Researcher: The surface in question is mostly helical, with short loops between the helices. It mixes arginines and glutamates with asparagines and a few greasy side chains. It belongs to 4-carboxymuconolactone decarboxylase from Pseudomonadota, perhaps one domain of it, and an antibody Fv covers it.

Target sequence: MQDEQYQQGLSTRREVMGDAFVDRALAGTTPFTQPIQDHISRNAWGDVWQREGLDRKTRSLVTVAMLTALGKQHELKGHLRGALNNGATVQELQEVLLHAAVYCGIPASVDAFRTAAEVIDGA

Starting VH and VL: VH: QVQLVQSGAEVKKPGESLKISCKGSGYTFTNSQIGWVRQKPGKGLEWVGIIQPLLGNTRYSPSFQGLVTFSADKSSSTAYLQWSSLQASDTAIYYCARGIYLGSNFVLDVWGQGTTVTVSS VL: QSVLTQPPSASGTPGQRVTISCSGGSSKTRIPNVNWYQQLPATAPKLLIYNANQRPSGVSDRFSGSKSGTSASLAISGLQSVDEADYFCAARYGNSVAVLFGGGTKLTVL

Here is the predicted structure of the unmutated complex.
Amino acid sequence: MQDEQYQQGLSTRREVMGDAFVDRALAGTTPFTQPIQDHISRNAWGDVWQREGLDRKTRSLVTVAMLTALGKQHELKGHLRGALNNGATVQELQEVLLHAAVYCGIPASVDAFRTAAEVIDGA
Amino acid sequence: QVQLVQSGAEVKKPGESLKISCKGSGYTFTNSQIGWVRQKPGKGLEWVGIIQPLLGNTRYSPSFQGLVTFSADKSSSTAYLQWSSLQASDTAIYYCARGIYLGSNFVLDVWGQGTTVTVSS
Amino acid sequence: QSVLTQPPSASGTPGQRVTISCSGGSSKTRIPNVNWYQQLPATAPKLLIYNANQRPSGVSDRFSGSKSGTSASLAISGLQSVDEADYFCAARYGNSVAVLFGGGTKLTVL
């Protein structure tokens, strides 16, 4: 039984990441993966993303920076789309990735630029 | 000057299709979302939904899901609102507005002049 | 179900201060920061206040916004006949989509 926190989280996840993204994630869920999908919707989107201390655009930009540092290109691609959908500009994403080059290393930033180019130029 | 200019008034019959436009100028069209708002005669404002013109991502208000389609043409800086089959209840003024995120909110900072759609037998 | 509730009408005389309220339907529920839109007769809406209390460039300082936890308010000081319009609060609220509009308040200047 999914509670109010889960339902609110799922709604926010759809608003930020897009309906198609969320539909694919849910359709791909198995009994083994159900707990992590529940955790994502309830505790990331239904808890942290509900907090007002940072706006949603800022949260997306921070998330892009962290995923760049971690080298998680599949998740980064989704969050680059989410950031743009959530109000970030192409220039703001460029600035975040340049900033990451200084603090996370040029190879990580270059890899993230390639992923971002697929999202931005492929659109 | 940031502007949104909408296509002219439309008079249609039930069952007909319609596509209305909203052209943006004075800013980078793909950096902001375009929101659509309906206002029935004598009534308040109703949220229809948004499109991000760079990605083409859309999100519709539940009341409009399946009833309208948004699209955008990046090369002409134009967003579109489309019906495949109009009903009399679609009679309203339809506004487009530039949407930006400021703080915790989605803000409609620049509005088009509105397109009046009249659907009658 | 999430709603933003406004009084359907308000009135004042020139020079007065008038306030228009916007509440989230429960006296205990914290209301989000709202935007306010002005719609003059037969015109498109115009952004008046954003994020509860911020004025865009070109909006008179006679307009101000505030919130008190469970409701938000738009205040118009030095009321003028040109302020006669419909006023809408709006926000993302509850499990709603990007924008939820209040029902609007028709301001009459007597």

What holds the two together at the outset?

Modeller: Every structure and every outcome here is computed; no binding has been measured. Numbering simply runs along each chain. In VH, Gln33 in CDR-H1 hydrogen-bonds to the target's backbone at Asn85. In CDR-H2, Leu54 and Leu55 cover the target's Leu84, and Arg59 pairs with its Asp19. Tyr101 in CDR-H3 lies against its Asn86. In VL, Arg92 and Asn95 of CDR-L3 reach its Glu15, Arg56 and Ser11.

Researcher: The first trial combines three swaps: in VH, aspartate in place of Asn31; in VL, glutamine in place of Arg92 and arginine in place of Tyr93. How should it rank against the parent sequence?

Modeller: About level, by prediction, so the parent sequence stays. VH Asp31 keeps the contact with the target's Thr89, and VL residue 93 has no steady contact before or after. VL Gln92 loses Arg92's contacts with Glu15, an opposite charge, and Arg56, a like one. Those two losses may roughly cancel.

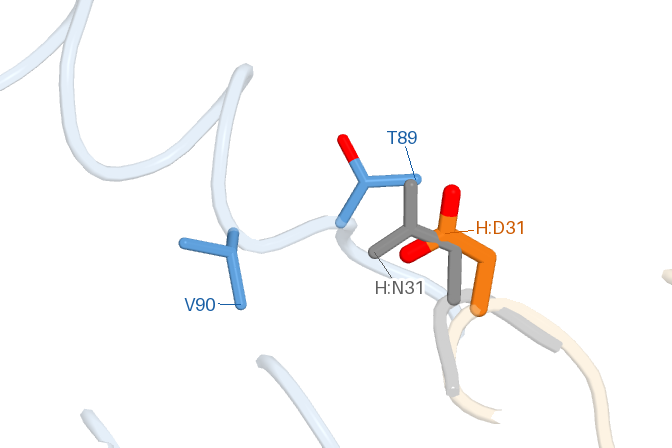
VH aspartate in place of Asn31 near the target's Thr89 and Val90, with the old side chain gray, the new one orange and the target's residues blue. Only one of the repeated predictions is pictured each time, with dashes for its possible hydrogen bonds; the text goes by what most predictions agree on, which may be fewer bonds.

Researcher: Next, leucine in place of Gly103, in CDR-H3 of VH. Does the variant hold the target more tightly?

Modeller: Seemingly not; its predicted grip loosens, and the parent sequence stays. Gly103 only grazes the target's Asp55 and Arg56. With leucine, the model finds no placement it can trust, so there are no new contacts to read. Perhaps there is little room for a side chain here.

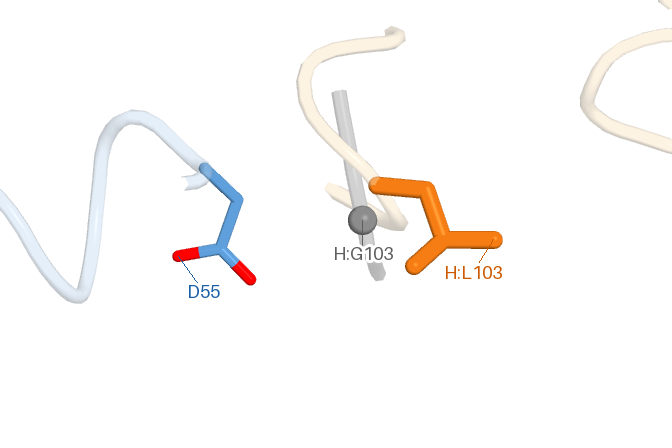
VH leucine in place of Gly103, with the target's Asp55.

Researcher: Leucine again, now in place of Tyr101 in the same VH loop. Does binding survive intact?

Modeller: No, the modelled binding weakens greatly, and the swap is dropped. Tyr101 lies against the target's Asn86, while the leucine variant has no reliable placement. Leucine is greasy but has no aromatic ring, and that flat surface is probably what is missed.

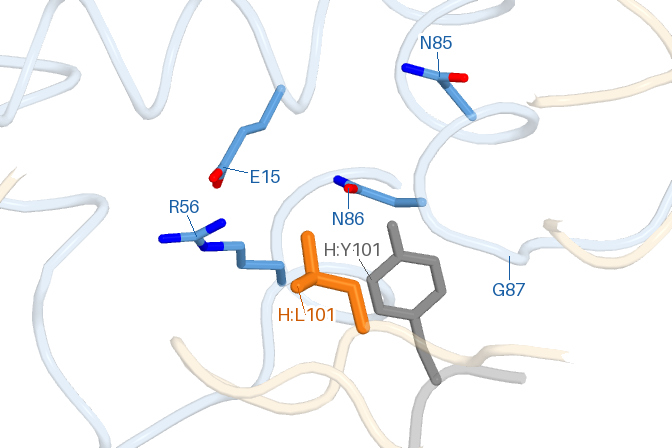
VH leucine in place of Tyr101, with the target's Glu15, Arg56, Asn85, Asn86 and Gly87.

Researcher: In CDR-H1 of VH, take asparagine in place of Gln33. How should that rank?

Modeller: Far below the parent sequence, by prediction, so it goes no further. The side chain of Gln33 hydrogen-bonds to the target's backbone at Asn85. Asparagine carries the same amide on a shorter side chain, so it may fall short. The model gives no dependable placement to confirm that.

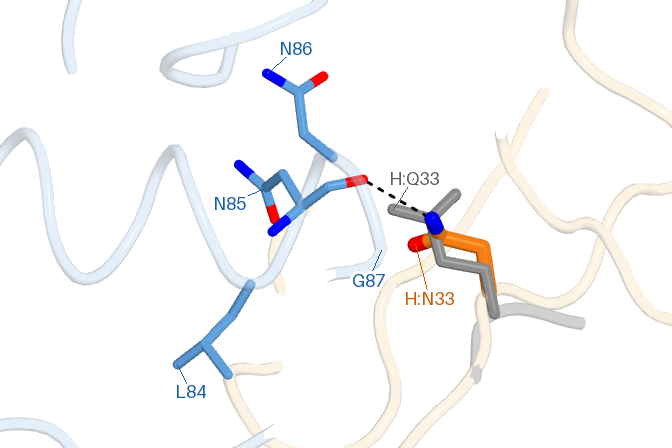
VH asparagine in place of Gln33, with the target's Leu84, Asn85, Asn86 and Gly87.

Researcher: Back to Gly103 of VH, this time with aspartate in its place. Does the variant hold on more tightly?

Modeller: Seemingly not; the predicted grip is weaker, and the parent sequence stands. Again the model cannot place the complex with confidence. Leucine and aspartate differ in polarity and charge, but both are bigger than glycine, so size is the likelier shared problem.

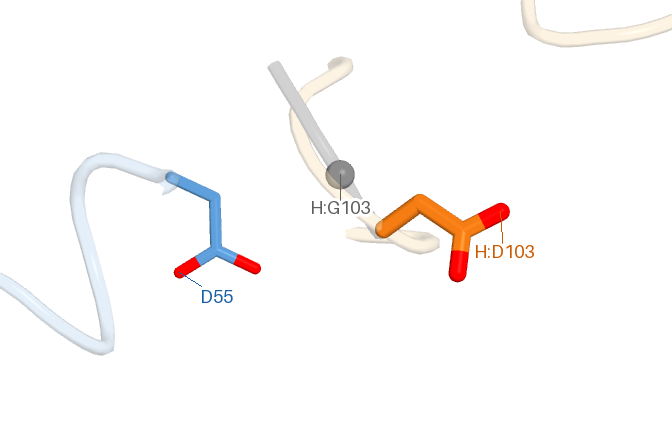
VH aspartate in place of Gly103, with the target's Asp55.

Researcher: In CDR-H2 of VH, isoleucine in place of Leu55. Does binding survive that swap intact?

Modeller: Yes, and it is predicted to improve, so Ile55 enters the parent sequence. Leu55 touches the target's Arg81 and Leu84; Ile55 keeps both and adds Asn85. VL Arg92 gives up its contact with Arg56. The two side chains match in size and greasiness, so the branching of isoleucine probably fits better.

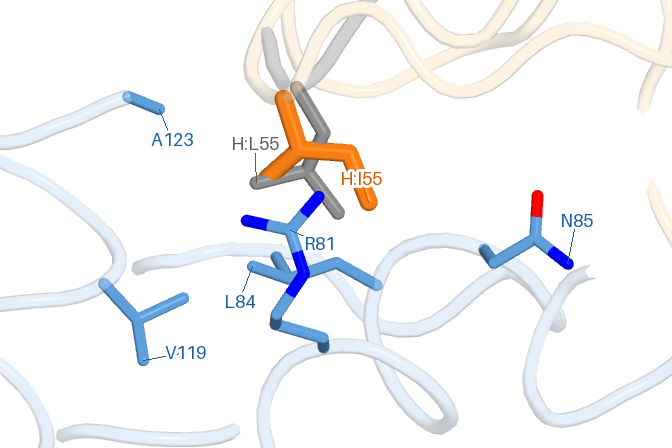
VH isoleucine in place of Leu55, with the target's Arg81, Leu84, Asn85, Val119 and Ala123.

Researcher: Now three together: phenylalanine in place of VH Tyr101, and arginine in place of both Val97 and Ala98 in CDR-L3 of VL. Where does this rank?

Modeller: Above the parent sequence, by prediction, and all three swaps are carried forward. VH Phe101 keeps the contacts with the target's Asn86 and Gly87 but loses tyrosine's hydrogen bond to the backbone of Asn85. VL Val97 only brushed Glu15, whereas Arg97 forms a salt bridge with it and also touches Asn85. VL Arg98 has no steady contact. The new charge pairing may help, but this trial can't divide the credit.

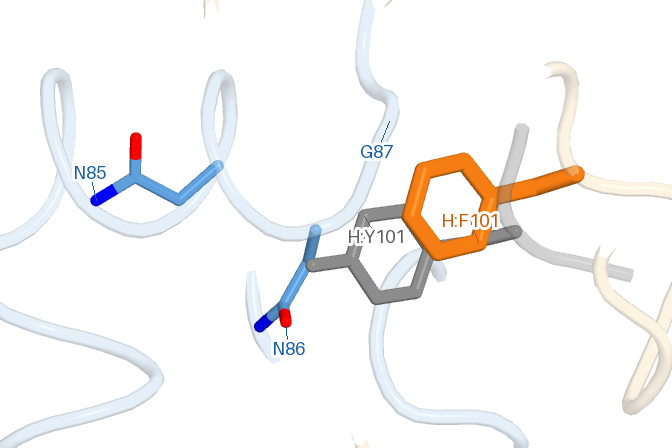
VH phenylalanine in place of Tyr101, with the target's Asn85, Asn86 and Gly87.

Researcher: Three swaps in VH: leucine in place of Ile55, tyrosine in place of Arg59 and tyrosine in place of Phe101. Is the hold on the target tighter?

Modeller: Seemingly not; the expected grip loosens badly, and none of the three is kept. Arg59 had salt bridges with the target's Glu15 and Asp19, and Tyr59 hardly meets Glu15. Leu55 and Tyr101 keep their neighbours' packing contacts. The lost charge pairs are a likely part of the cost, though the swaps came together.

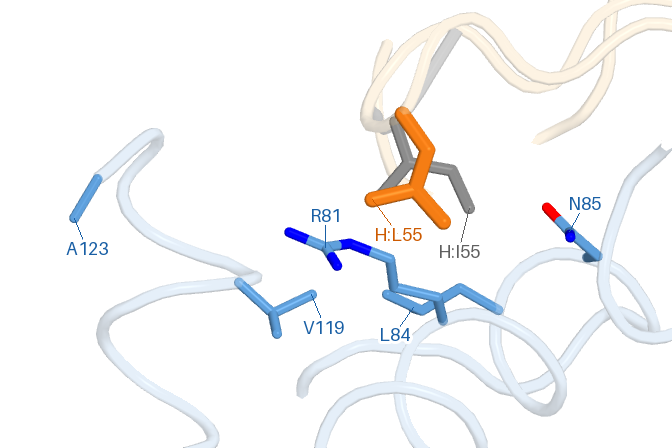
VH leucine in place of Ile55, with the target's Arg81, Leu84, Asn85, Val119 and Ala123.

Researcher: Next, glutamine in place of VH Asn57 in CDR-H2, with asparagine in place of VL Ser96 and glutamate in place of VL Arg97. Does binding survive intact?

Modeller: No, it is predicted to weaken, and the parent sequence stays. VH Gln57 still lies against the target's Asn85, and VL residue 96 makes only a marginal contact either way. VL Glu97 loses Arg97's salt bridge with Glu15. Two like charges now face each other there, which probably hurts.

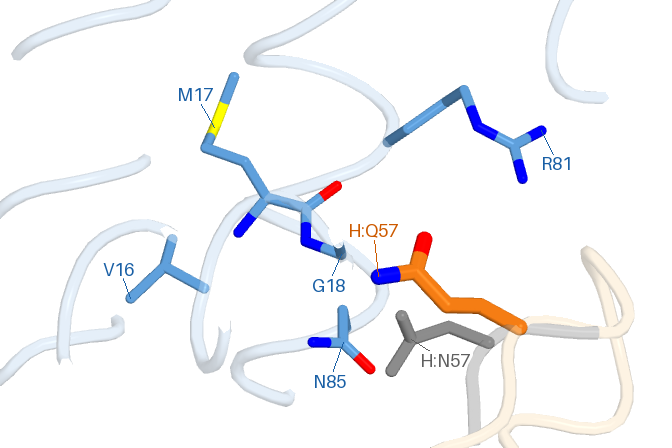
VH glutamine in place of Asn57, with the target's Val16, Met17, Gly18, Arg81 and Asn85.

Researcher: Another set: in VH, asparagine in place of Gln52 and phenylalanine in place of Ile55; in VL, valine in place of Arg97. How should it rank?

Modeller: Far below the parent sequence, by prediction, so it is set aside. Gln52 touches the target's Leu84, Ile55 covers Arg81 and Leu84, and Arg97 pairs with Glu15. The variant has no trustworthy placement, so the contacts can't say which swap does the damage. Valine does remove the charge that Glu15 attracts.

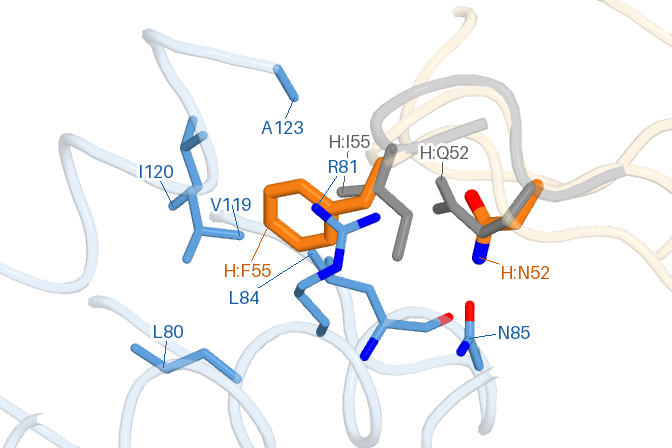
VH phenylalanine in place of Ile55 and asparagine in place of Gln52, laid onto the earlier design's pose, with the target's Leu80, Arg81, Leu84, Asn85, Val119, Ile120 and Ala123.

Researcher: Then VL position 97 alone, with isoleucine in place of Arg97. Does the variant grip more tightly?

Modeller: Seemingly not; its predicted grip loosens, and Arg97 stays. Arg97 has its salt bridge with the target's Glu15 and its contact with Asn85, while Ile97 has no steady contact. An uncharged side chain can't replace that pairing. With nothing else changed, this suggests Arg97 contributes to the parent sequence.

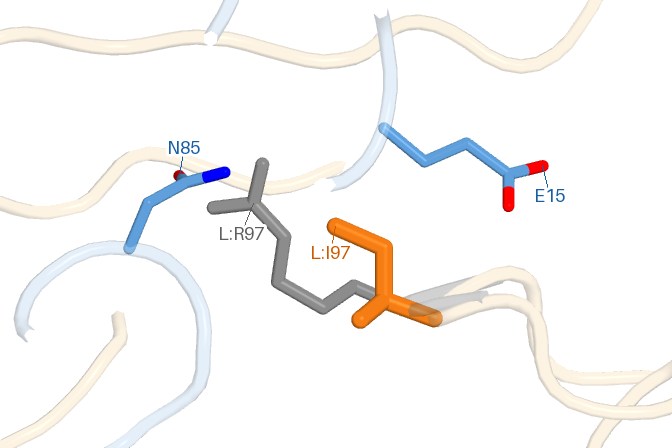
VL isoleucine in place of Arg97, with the target's Glu15 and Asn85.

Researcher: And leucine in place of VH Ile55, also alone. Does binding survive?

Modeller: No, the modelled binding weakens greatly, and Ile55 stays. Leu55 still covers the target's Arg81 and Leu84, but the hydrogen bond from residue 55's own backbone to Arg81 is gone. VL Arg30 also loses a salt bridge with Glu52. Side-chain shape is again the likely cause, though these contacts hardly account for so large a drop.

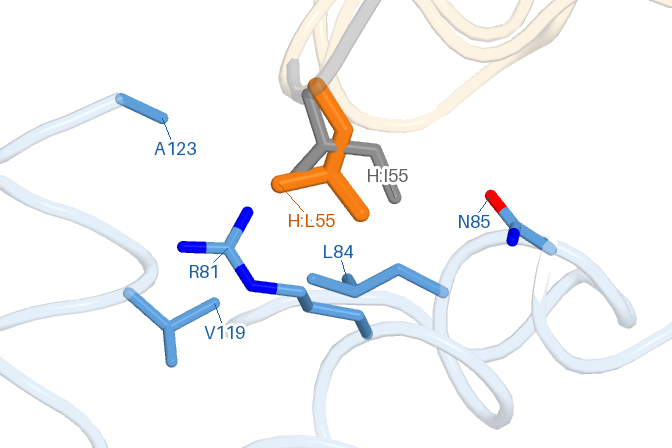
VH leucine in place of Ile55, with the target's Arg81, Leu84, Asn85, Val119 and Ala123.

Researcher: Returning to CDR-H1, histidine in place of VH Gln33. Where does that rank?

Modeller: About level with the parent sequence, by prediction, so Gln33 is retained. Gln33 hydrogen-bonds to the target's backbone at Leu84 and Asn85. His33 gives up those bonds but lies against Asn85. Its larger ring may make up in contact what it loses in hydrogen bonding.

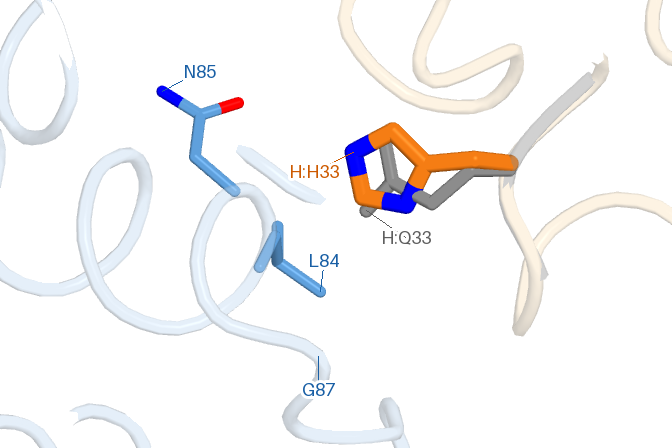
VH histidine in place of Gln33, with the target's Leu84, Asn85 and Gly87.

Researcher: Three more: in VH, glutamine in place of Asn57 and tryptophan in place of Phe101; in VL, phenylalanine in place of Arg30 in CDR-L1. Is the hold tighter?

Modeller: Seemingly not; it is predicted to be weaker, and the parent sequence stands. Trp101 keeps the target's Asn86 and Gly87 and gains a hydrogen bond to the backbone of Asn85. Gln57 gains one to Asn85 as well. VL Phe30, being uncharged, loses Arg30's salt bridge with Glu52. That may contribute, but no single swap can be blamed.

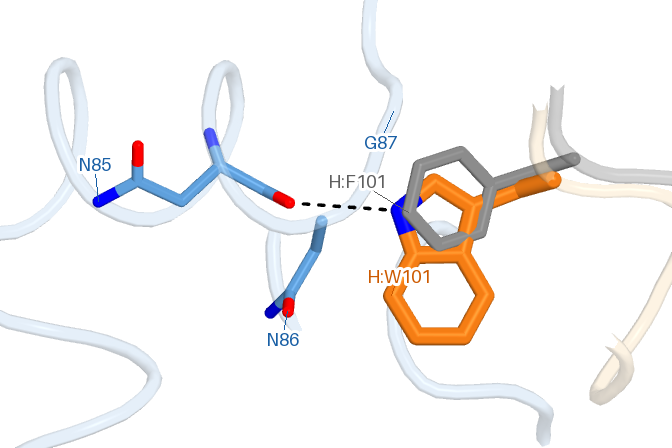
VH tryptophan in place of Phe101, with the target's Asn85, Asn86 and Gly87.

Researcher: Aspartate in place of VH Asn57, by itself. Does binding survive intact?

Modeller: Yes, and it is expected to improve, so Asp57 joins the parent sequence. Both side chains lie against the target's Asn85, and VH Lys74 even loses a hydrogen bond to the backbone of Ala123. The contacts don't explain the gain.

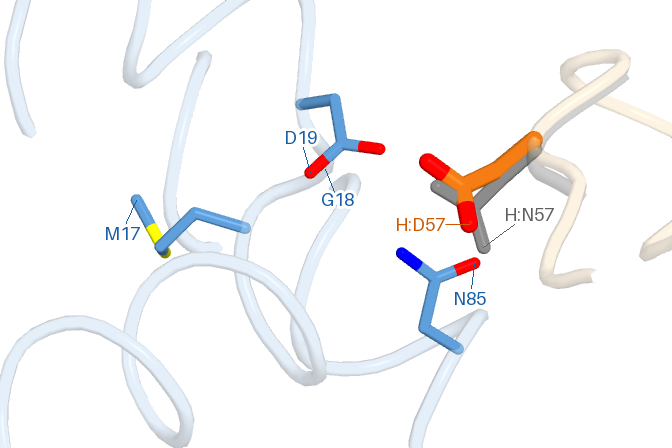
VH aspartate in place of Asn57, with the target's Met17, Gly18, Asp19 and Asn85.

Researcher: Now phenylalanine in place of VH Gln52, methionine in place of VH Leu54 and histidine in place of VL Arg97. How does this set rank?

Modeller: Far below the parent sequence, by prediction, and it is not adopted. Gln52 and Leu54 both touch the target's Leu84, and Arg97 pairs with Glu15. No confident arrangement replaces them, so the cause can't be assigned. Histidine is a weaker partner for Glu15, being mostly uncharged at neutral pH.

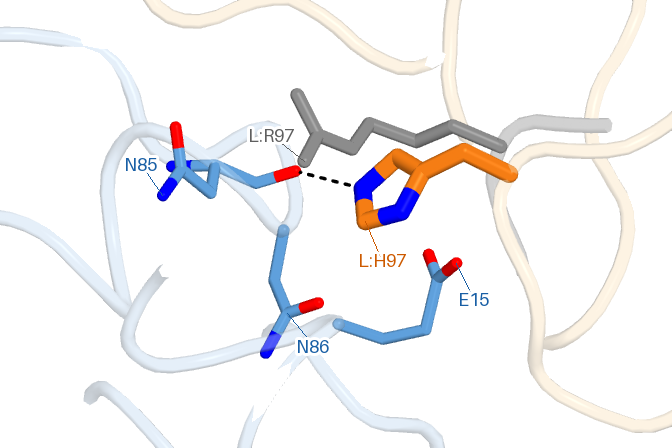
VL histidine in place of Arg97, with the target's Glu15, Asn85 and Asn86.

Researcher: So which sequence stands at the end?

Modeller: The one with Ile55, Asp57 and Phe101 in VH and Arg97 and Arg98 in VL. It is predicted to bind far better than the start, though whether it binds at all is unknown.

Final VH and VL: VH: QVQLVQSGAEVKKPGESLKISCKGSGYTFTNSQIGWVRQKPGKGLEWVGIIQPLIGDTRYSPSFQGLVTFSADKSSSTAYLQWSSLQASDTAIYYCARGIFLGSNFVLDVWGQGTTVTVSS VL: QSVLTQPPSASGTPGQRVTISCSGGSSKTRIPNVNWYQQLPATAPKLLIYNANQRPSGVSDRFSGSKSGTSASLAISGLQSVDEADYFCAARYGNSRRVLFGGGTKLTVL

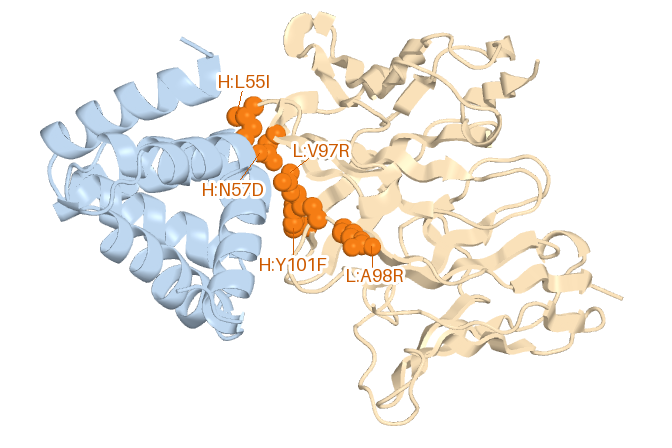
The whole final complex, target pale blue and binder pale orange, with the side chains that differ from the start as orange spheres.

Researcher: What does this target want from a binder?

Modeller: The predictions favor a branched, greasy side chain at VH 55, over the target's Arg81 and Leu84: isoleucine beats leucine in both single-swap comparisons. At VH 101 they favor an aromatic ring against Asn86 and Gly87. Leucine there costs a great deal, while the choice among aromatics is never tested alone.

At VH 33, glutamine or histidine serves, but the shorter asparagine does not. VH 103 should stay glycine, since both larger side chains lose ground. Aspartate at VH 57 helps for reasons the contacts don't show.

In VL, position 97 favors arginine facing Glu15. Isoleucine alone is worse, and glutamate, valine and histidine appear only in sets that fall. Arg98 has no demonstrated role.

VH Arg59 pairs with Glu15 and Asp19, and Gln52 and Leu54 sit on Leu84. Keeping them looks prudent, but they change only in company, so their separate worth stays open.